# A nanobody on the helices and strand of an archemetzincin

The surface this nanobody covered combined several helices, a short strand and the loops around them, with aromatic side chains lying among charged ones. It belonged to archemetzincin from a Thermoprotei archaeon, possibly just one domain of that protein. Every structure and every effect on binding described here is a computed estimate, and nothing was measured.

Target sequence: MKYIRSNVMKSIEVSIEISEKIFQLRNEFLNKSRNQYLAEPIFYSLGKIINGYDRVLGIADIDAYSYGYNFIFGIAGYRIALVFLKRLRPEFWGEEHDKHKFLKRILKECLHELGHTFGLRHCRNPRCVMKFSNTIMDTDFKRAAFCINCSRRLEVSGIKVYSKIV

Starting nanobody: QVQLQESGGGLVQAGGSLRLSCAASGTISSFGFMGWYRQAPGKERELVASIYGDLPPDYADSVKGRFTISRDNAKNTVYLQMNSLKPEDTAVYYCAVGRGAEGGDRLIEMYWGQGTQVTVSS

Modelled complex:
Amino acid sequence: MKYIRSNVMKSIEVSIEISEKIFQLRNEFLNKSRNQYLAEPIFYSLGKIINGYDRVLGIADIDAYSYGYNFIFGIAGYRIALVFLKRLRPEFWGEEHDKHKFLKRILKECLHELGHTFGLRHCRNPRCVMKFSNTIMDTDFKRAAFCINCSRRLEVSGIKVYSKIV
Amino acid sequence: QVQLQESGGGLVQAGGSLRLSCAASGTISSFGFMGWYRQAPGKERELVASIYGDLPPDYADSVKGRFTISRDNAKNTVYLQMNSLKPEDTAVYYCAVGRGAEGGDRLIEMYWGQGTQVTVSS
Repeated sequence: MKYIRSNVMKSIEVSIEISEKIFQLRNEFLNKSRNQYLAEPIFYSLGKIINGYDRVLGIADIDAYSYGYNFIFGIAGYRIALVFLKRLRPEFWGEEHDKHKFLKRILKECLHELGHTFGLRHCRNPRCVMKFSNTIMDTDFKRAAFCINCSRRLEVSGIKVYSKIV
Repeated sequence: QVQLQESGGGLVQAGGSLRLSCAASGTISSFGFMGWYRQAPGKERELVASIYGDLPPDYADSVKGRFTISRDNAKNTVYLQMNSLKPEDTAVYYCAVGRGAEGGDRLIEMYWGQGTQVTVSS
């Protein structure tokens, strides 16, 4: 968590406080036939804990799906971003353990979902963190940085961007 | 597309009850999420009660046992029954519905009412 906080703050100008509260997942959110959690009710339930913060970033070590998708890496909406870690692990895809790759994937997904909460949509630039990831390879190809156009949109919204893709 | 209109707010003494209603201009059964948020002075908007699909309702700890959310799909209406009201429940209450954004996968769109004031005096 401290790595993610530090690197998000190096990329954009925001204050981040790490919460000590653990949000319990309800068993009803687990789809047993898929062995996956449905993401939407988790997202909405975080609405109960956003008081006192402009945004909430939830990180959950689970495998999640949304209707119409076999899996997702994250979901975002009104002041809430969620990132799901299970499929970001190299081991999930049959790769060797690689902590650096895992942390970079987490950072990219955190920036992507936070970007949505600041009003960004998906970007067509395949190196921009706002590029939609169909596969884990798309996540690995894009950078943990916003392109010039997405950076401009963040700055119009009052968010200063420190790292950009030229 | 969907418009939400809250009613039923007002001034009530501590220990009293109010029933909030939220009428929708569109079909509310097309949304997976229906909920009530509140915003007290100097605070951010927070979820107090919600329904997602056929799952049991979800409640904030501060209102559990006192508030009950329900819906009537035939009337396109969601309700919040508020019992045993406390001064701490004083806020503007907002109805909301949510679904995935059209053309924007993994984004949640929220649609909000204009809010109704609830004031609980001691």

Residues are numbered sequentially along each chain, without an antibody numbering scheme. In the starting model, the binder's CDR2 lay near target R26, E28 and K48, while CDR3 ran along the strand containing target A76. All three CDRs touched target Y44, and the framework contributed too. Each step was compared with the parent, the best design up to that point.

## The CDR2 edge and CDR3

Step 1 made L55Y in CDR2, and the target was predicted to find this a looser partner. The leucine had rested against target E28, F29 and P41. Tyrosine kept those neighbors and added a hydrogen bond to the E28 backbone, but the binder's framework lost its contacts with target N51, and binder K64 came near the like-charged target K48. The larger ring may have shifted the whole binder, costing more than the new bond was worth.

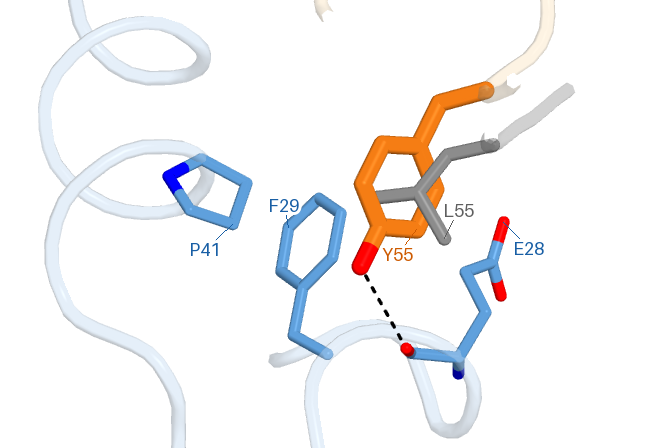
L55Y beside target E28, F29 and P41, with the old side chain in gray, the new one in orange and target residues in blue. Dashes in these pictures mark polar contacts in a single prediction; the description keeps to bonds found in a majority of the models.

With G98H+L107P in place in step 2, the binder was expected to bind far worse. In CDR3, G98 had only grazed target Y44, while L107 lay against target A76 and H116. The variant could not be placed reliably on the target. Histidine adds bulk where there was none, and proline removes a backbone NH and restricts the chain, so either could have disturbed the loop.

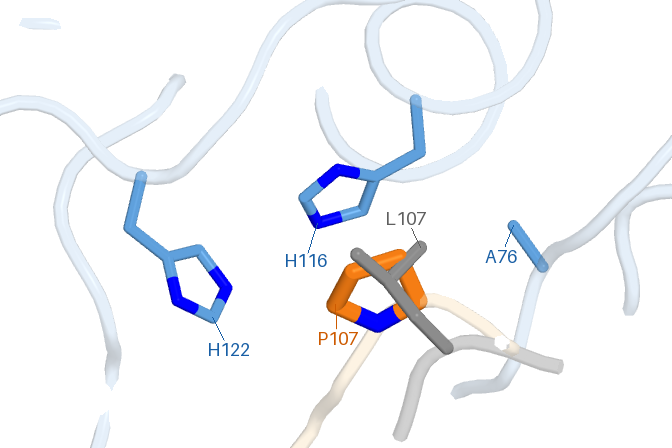
L107P with target A76, H116 and H122.

For D58R+Y59N in step 3, the modelled association was strongly disfavored relative to the parent. Binder D58 in CDR2 had formed salt bridges with target R26 and K48, and Y59 had just brushed K48. No dependable complex emerged. Putting arginine between positive charges is the obvious suspect, although the loss of the tyrosine may also have mattered.

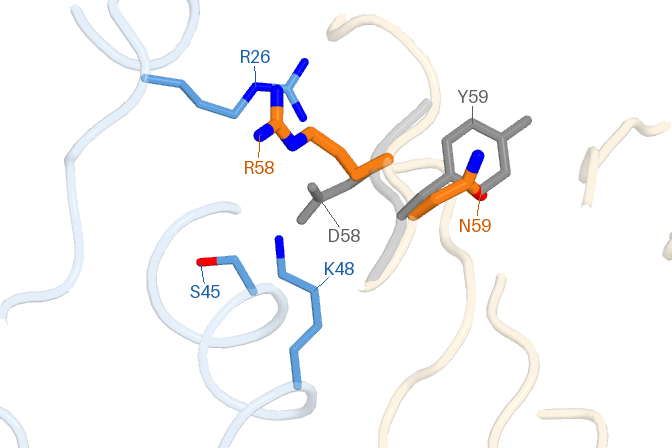
D58R+Y59N laid onto the parent's pose, near target R26, S45 and K48.

Step 4 tried G98P+L107Q, and predicted binding deteriorated sharply, leaving no trustworthy arrangement to inspect. Proline would constrain the flexible glycine position near target Y44, and glutamine would put a polar amide where leucine had covered target A76 and H116. As in step 2, the two effects could not be separated.

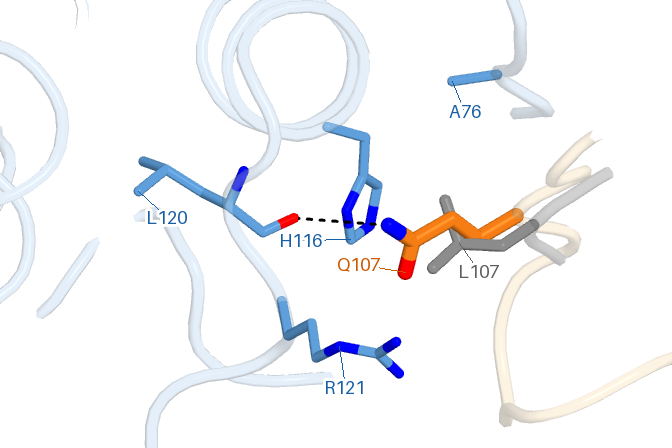
L107Q with target A76, H116, L120 and R121.

## The surroundings of target Y44 and R26

With F33I+M110I, in step 5, binding was likely to be much poorer. Binder F33 in CDR1 and M110 in CDR3 had both leaned on target Y44, with the methionine also reaching Y78. The variant's position on the target was uncertain. Isoleucine is hydrophobic too, but it branches close to the backbone and may reproduce neither a flat ring nor a long, pliable chain.

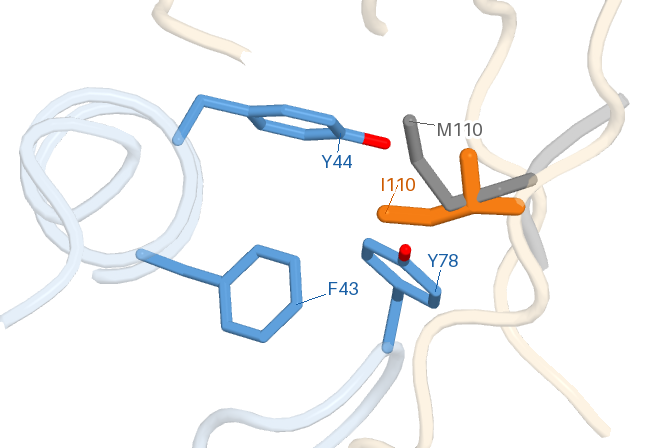
M110I with target F43, Y44 and Y78.

Step 6 engineered P56W into CDR2, giving what was predicted to be a far looser partner. The proline had sat against target E28 while its backbone hydrogen-bonded to R26. With tryptophan, no convincing docking was found. Swapping a compact ring that restrains the backbone for the largest side chain may have both loosened the loop and crowded this edge.

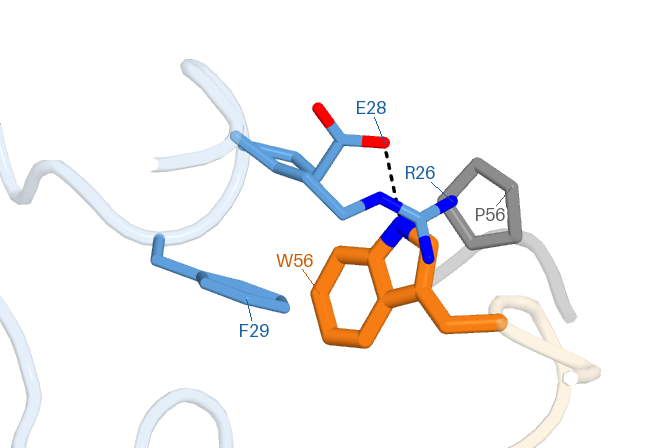
P56W with target R26, E28 and F29.

With I108Y in step 7, the binder was again expected to bind far worse. This CDR3 isoleucine had nestled among target F43, Y44 and I75, and its backbone paired with that of A76. The variant had no reliable bound structure. A longer, rigid tyrosine probably did not fit that hydrophobic space, and any displacement would also have threatened the backbone pairing.

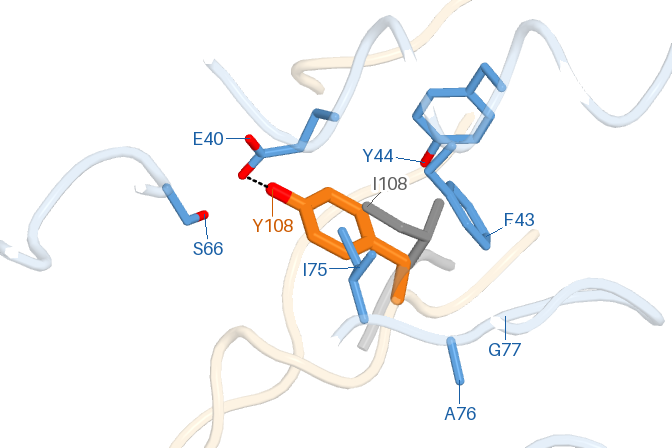
I108Y among target F43, Y44, I75 and A76.

For F33L alone, in step 8, the computed association was heavily disfavored, and the complex could not be modelled with confidence. The phenylalanine's partner had been target Y44. Since leucine keeps the hydrophobic character, the result suggests that the ring's size or flat face mattered. It also makes F33I a plausible contributor in step 5, without clearing M110I.

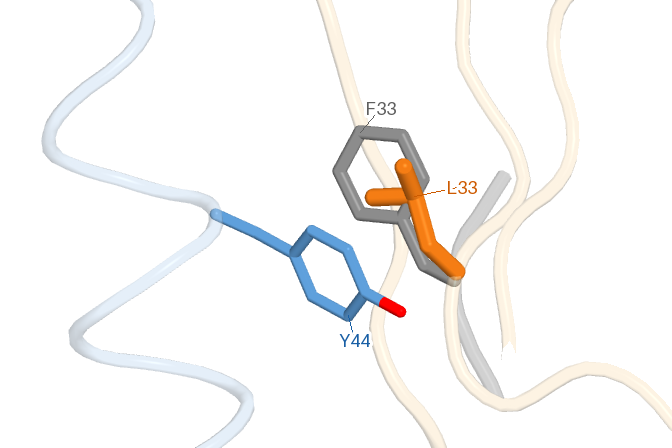
F33L beside target Y44.

## CDR3 and the basic patch facing CDR2

Step 9 combined R99G+L107Y, and predicted binding improved. Binder position 99 had hydrogen-bonded to target Y44 through its backbone, which glycine did equally. Tyrosine at 107 kept the leucine's contacts with target A76 and H116 and extended to G77, while binder D105 gained a backbone hydrogen bond to H116. The broader ring may have covered the strand better, or glycine may have let the loop settle, so the credit belonged to the pair. This design became the parent.

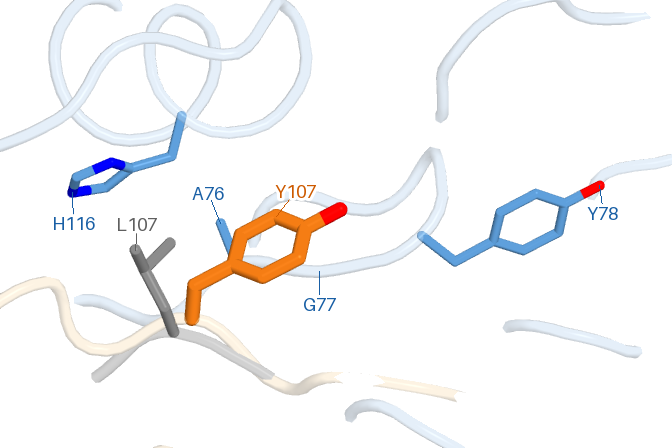
L107Y with target A76, G77, Y78 and H116.

With D58Y, in step 10, binding was likely to be far poorer, and no credible complex was obtained. Tyrosine could not replace the aspartate's salt bridges to target R26 and K48, and it added bulk. Here a neutral replacement was damaging by itself. Together with step 3, this suggests that the patch favors a small negative side chain, beyond simply rejecting a positive one.

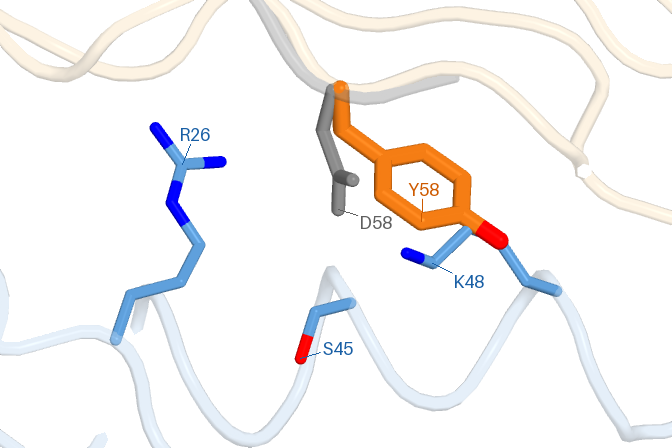
D58Y laid onto the parent's pose, near target R26, S45 and K48.

Step 11 introduced G98A, which was predicted to make a looser partner. The new methyl group pressed on target Y44, which glycine had hardly reached, and binder D105 picked up contact with target H122. However, the backbone hydrogen bond from binder G99 to Y44 disappeared. Even a methyl seems to have been enough to nudge the loop, consistent with the results for the pairs containing histidine or proline here.

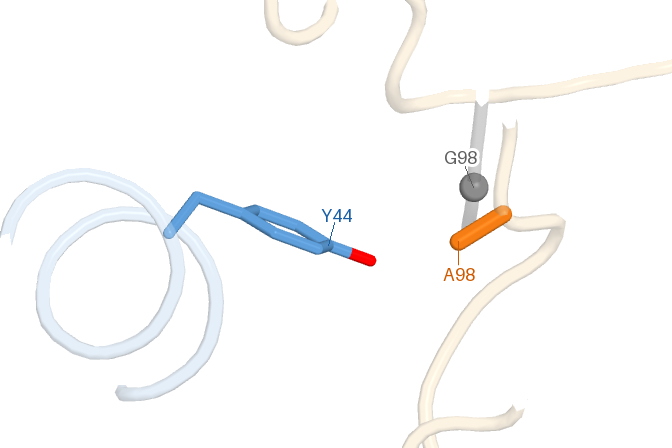
G98A beside target Y44.

With M110F in step 12, the binder was expected to bind much worse. In this parent the methionine touched target Y44, whereas phenylalanine reached F43 and Y78 as well. Elsewhere, binder D105 gained contact with target H122, but binder E44 lost its hydrogen bond to target N51, L47 its backbone pairing with target G47, and P56 its contact with target E28. The rigid ring may have acted as a wedge, gaining local contact while prying other parts of the interface apart.

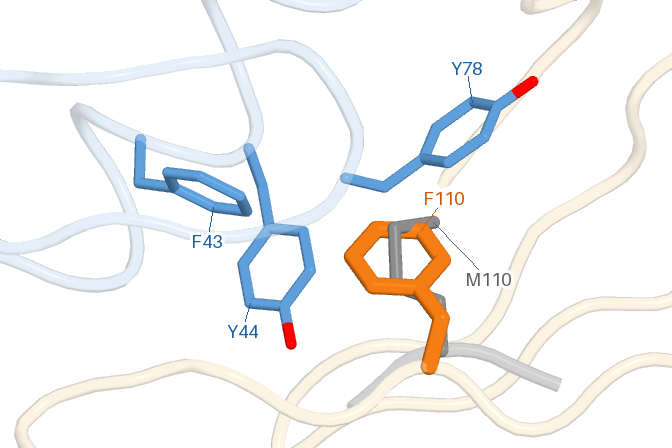
M110F with target F43, Y44 and Y78.

## The target strand and the R26 loop

For Y107S in step 13, the modelled association was disfavored relative to the parent. Tyrosine had spread across target A76, G77 and H116, and serine kept only a faint touch on A76. Both carry a hydroxyl, so the ring's size and reach were probably what counted. This supported a role for Y107, though it did not settle how much of step 9's gain came from it.

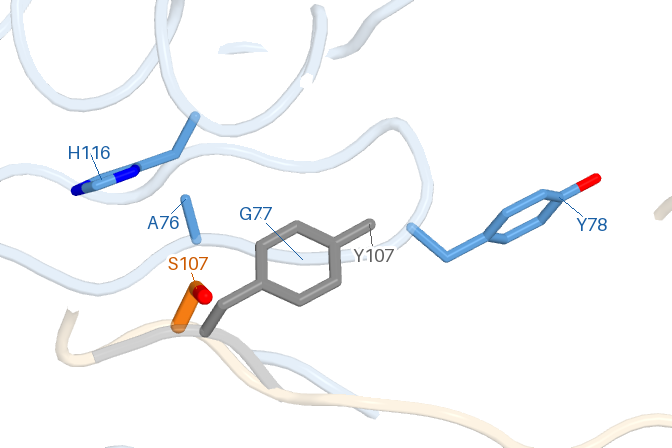
Y107S with target A76, G77, Y78 and H116.

Step 14 made R106L, and predicted binding improved. In the parent, this CDR3 arginine lay against target Y69, I72 and F132, a largely hydrophobic group. Leucine kept those neighbors and restored a backbone hydrogen bond with target A76, present in the starting design but absent from the parent. Binder D105 also came to rest against target H122. Leucine plausibly supplied the nonpolar surface without a charge to accommodate, and it was carried forward into the new parent.

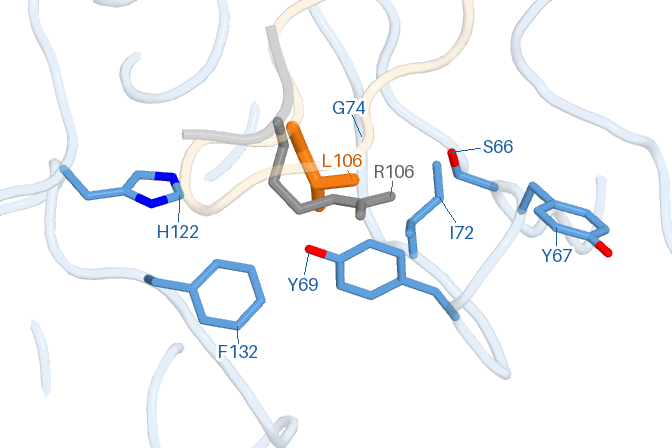
R106L with target Y69, I72, H122 and F132.

With G99L+L106V, in step 15, binding was likely to be far poorer, and the variant found no well-defined position. Binder G99 had provided the backbone bond to target Y44, and L106 had met target Y69, I72 and F132 while pairing with A76. Valine may have been too short for that site, or leucine at 99 may have distorted the loop. Bulk alone is a weak explanation at 99, since arginine had once been accommodated there.

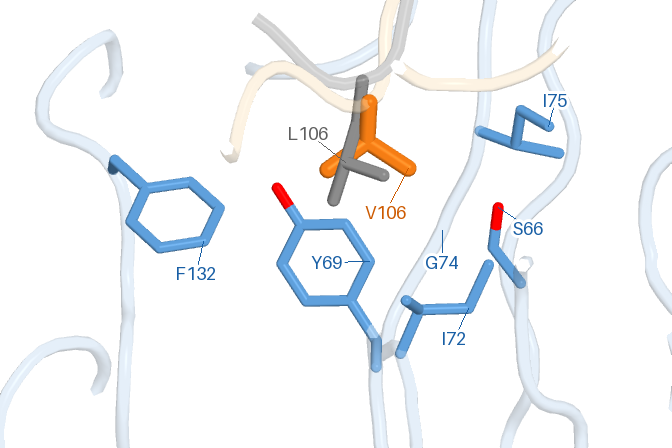
L106V with target Y69, I72 and F132.

Step 16 engineered P56R into CDR2, and the target was predicted to find it a looser partner. Arginine kept the backbone bond to target R26 and formed a salt bridge with E28, but it also brought its charge close to R26. In the framework, binder Y37 lost contact with target G47, and binder E44 traded its hydrogen bond to target N51 for one to G52. Repulsion may have offset the salt bridge, and both this and P56W fit the idea that proline helps shape the loop.

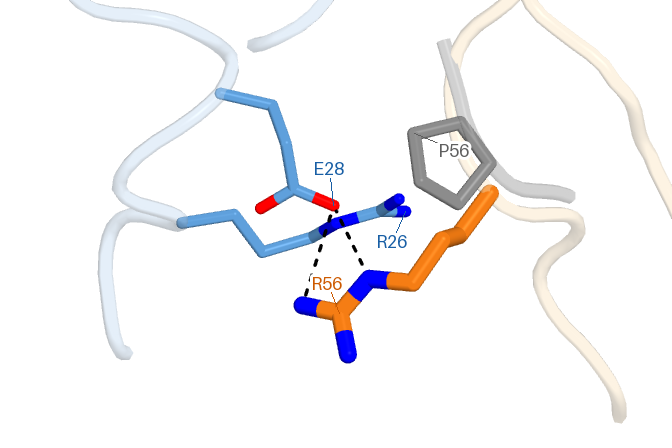
P56R with target R26 and E28.

With Y107N in step 17, the binder was expected to bind worse. Asparagine only skimmed target A76, G77 and H116, where tyrosine had made firm contact. Binder Y37 also slipped from target G47, and binder D105 from target H122. Like serine, a small polar side chain apparently left this surface poorly covered.

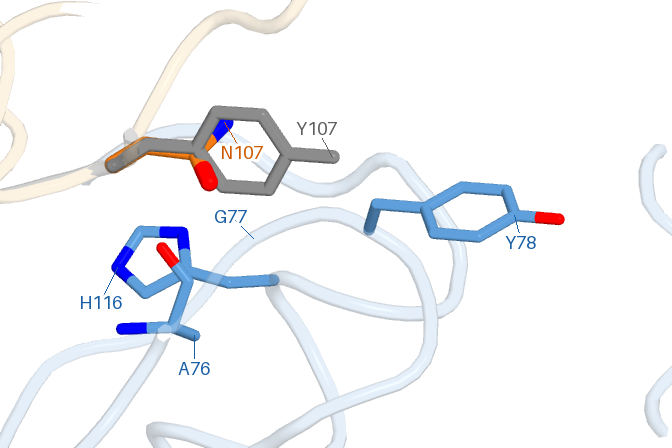
Y107N with target A76, G77, Y78 and H116.

## What this target wants

The best design overall came from step 14 and carried R99G+R106L+L107Y, all in CDR3. It was predicted to bind far better than the starting nanobody, with a confidently modelled interface.

Final nanobody: QVQLQESGGGLVQAGGSLRLSCAASGTISSFGFMGWYRQAPGKERELVASIYGDLPPDYADSVKGRFTISRDNAKNTVYLQMNSLKPEDTAVYYCAVGGGAEGGDLYIEMYWGQGTQVTVSS

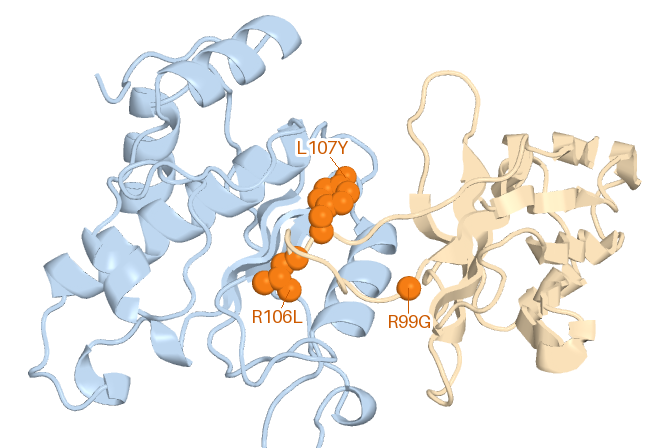
The final complex, with the target in pale blue, the binder in pale orange and the side chains that differ from the start as orange spheres.

The predictions favor a CDR3 that pairs its backbone with target A76 and presents fitted, mostly nonpolar side chains. That means leucine at binder 106 against target Y69, I72 and F132, tyrosine at 107 over A76, G77 and H116, and isoleucine at 108 among F43, Y44 and I75. Binder D105 hydrogen-bonded to target H116 and H122 in the final model, though it was never varied.

Around target Y44, they favor the binder's aromatic F33, flexible M110 and glycine at 98. Glycine also suited position 99, but was only introduced as part of a pair. In CDR2, they favor the negative charge of D58 between target R26 and K48, proline at 56, and leucine over tyrosine at 55.

The predictions argue against neutralizing or reversing D58, removing the ring at 33, putting small polar residues at 107, and forcing larger rings into 56, 108 or 110. They also warn against judging a replacement by its own contacts: L55Y, G98A, M110F and P56R each gained something locally, yet lost contacts elsewhere and were predicted to weaken binding.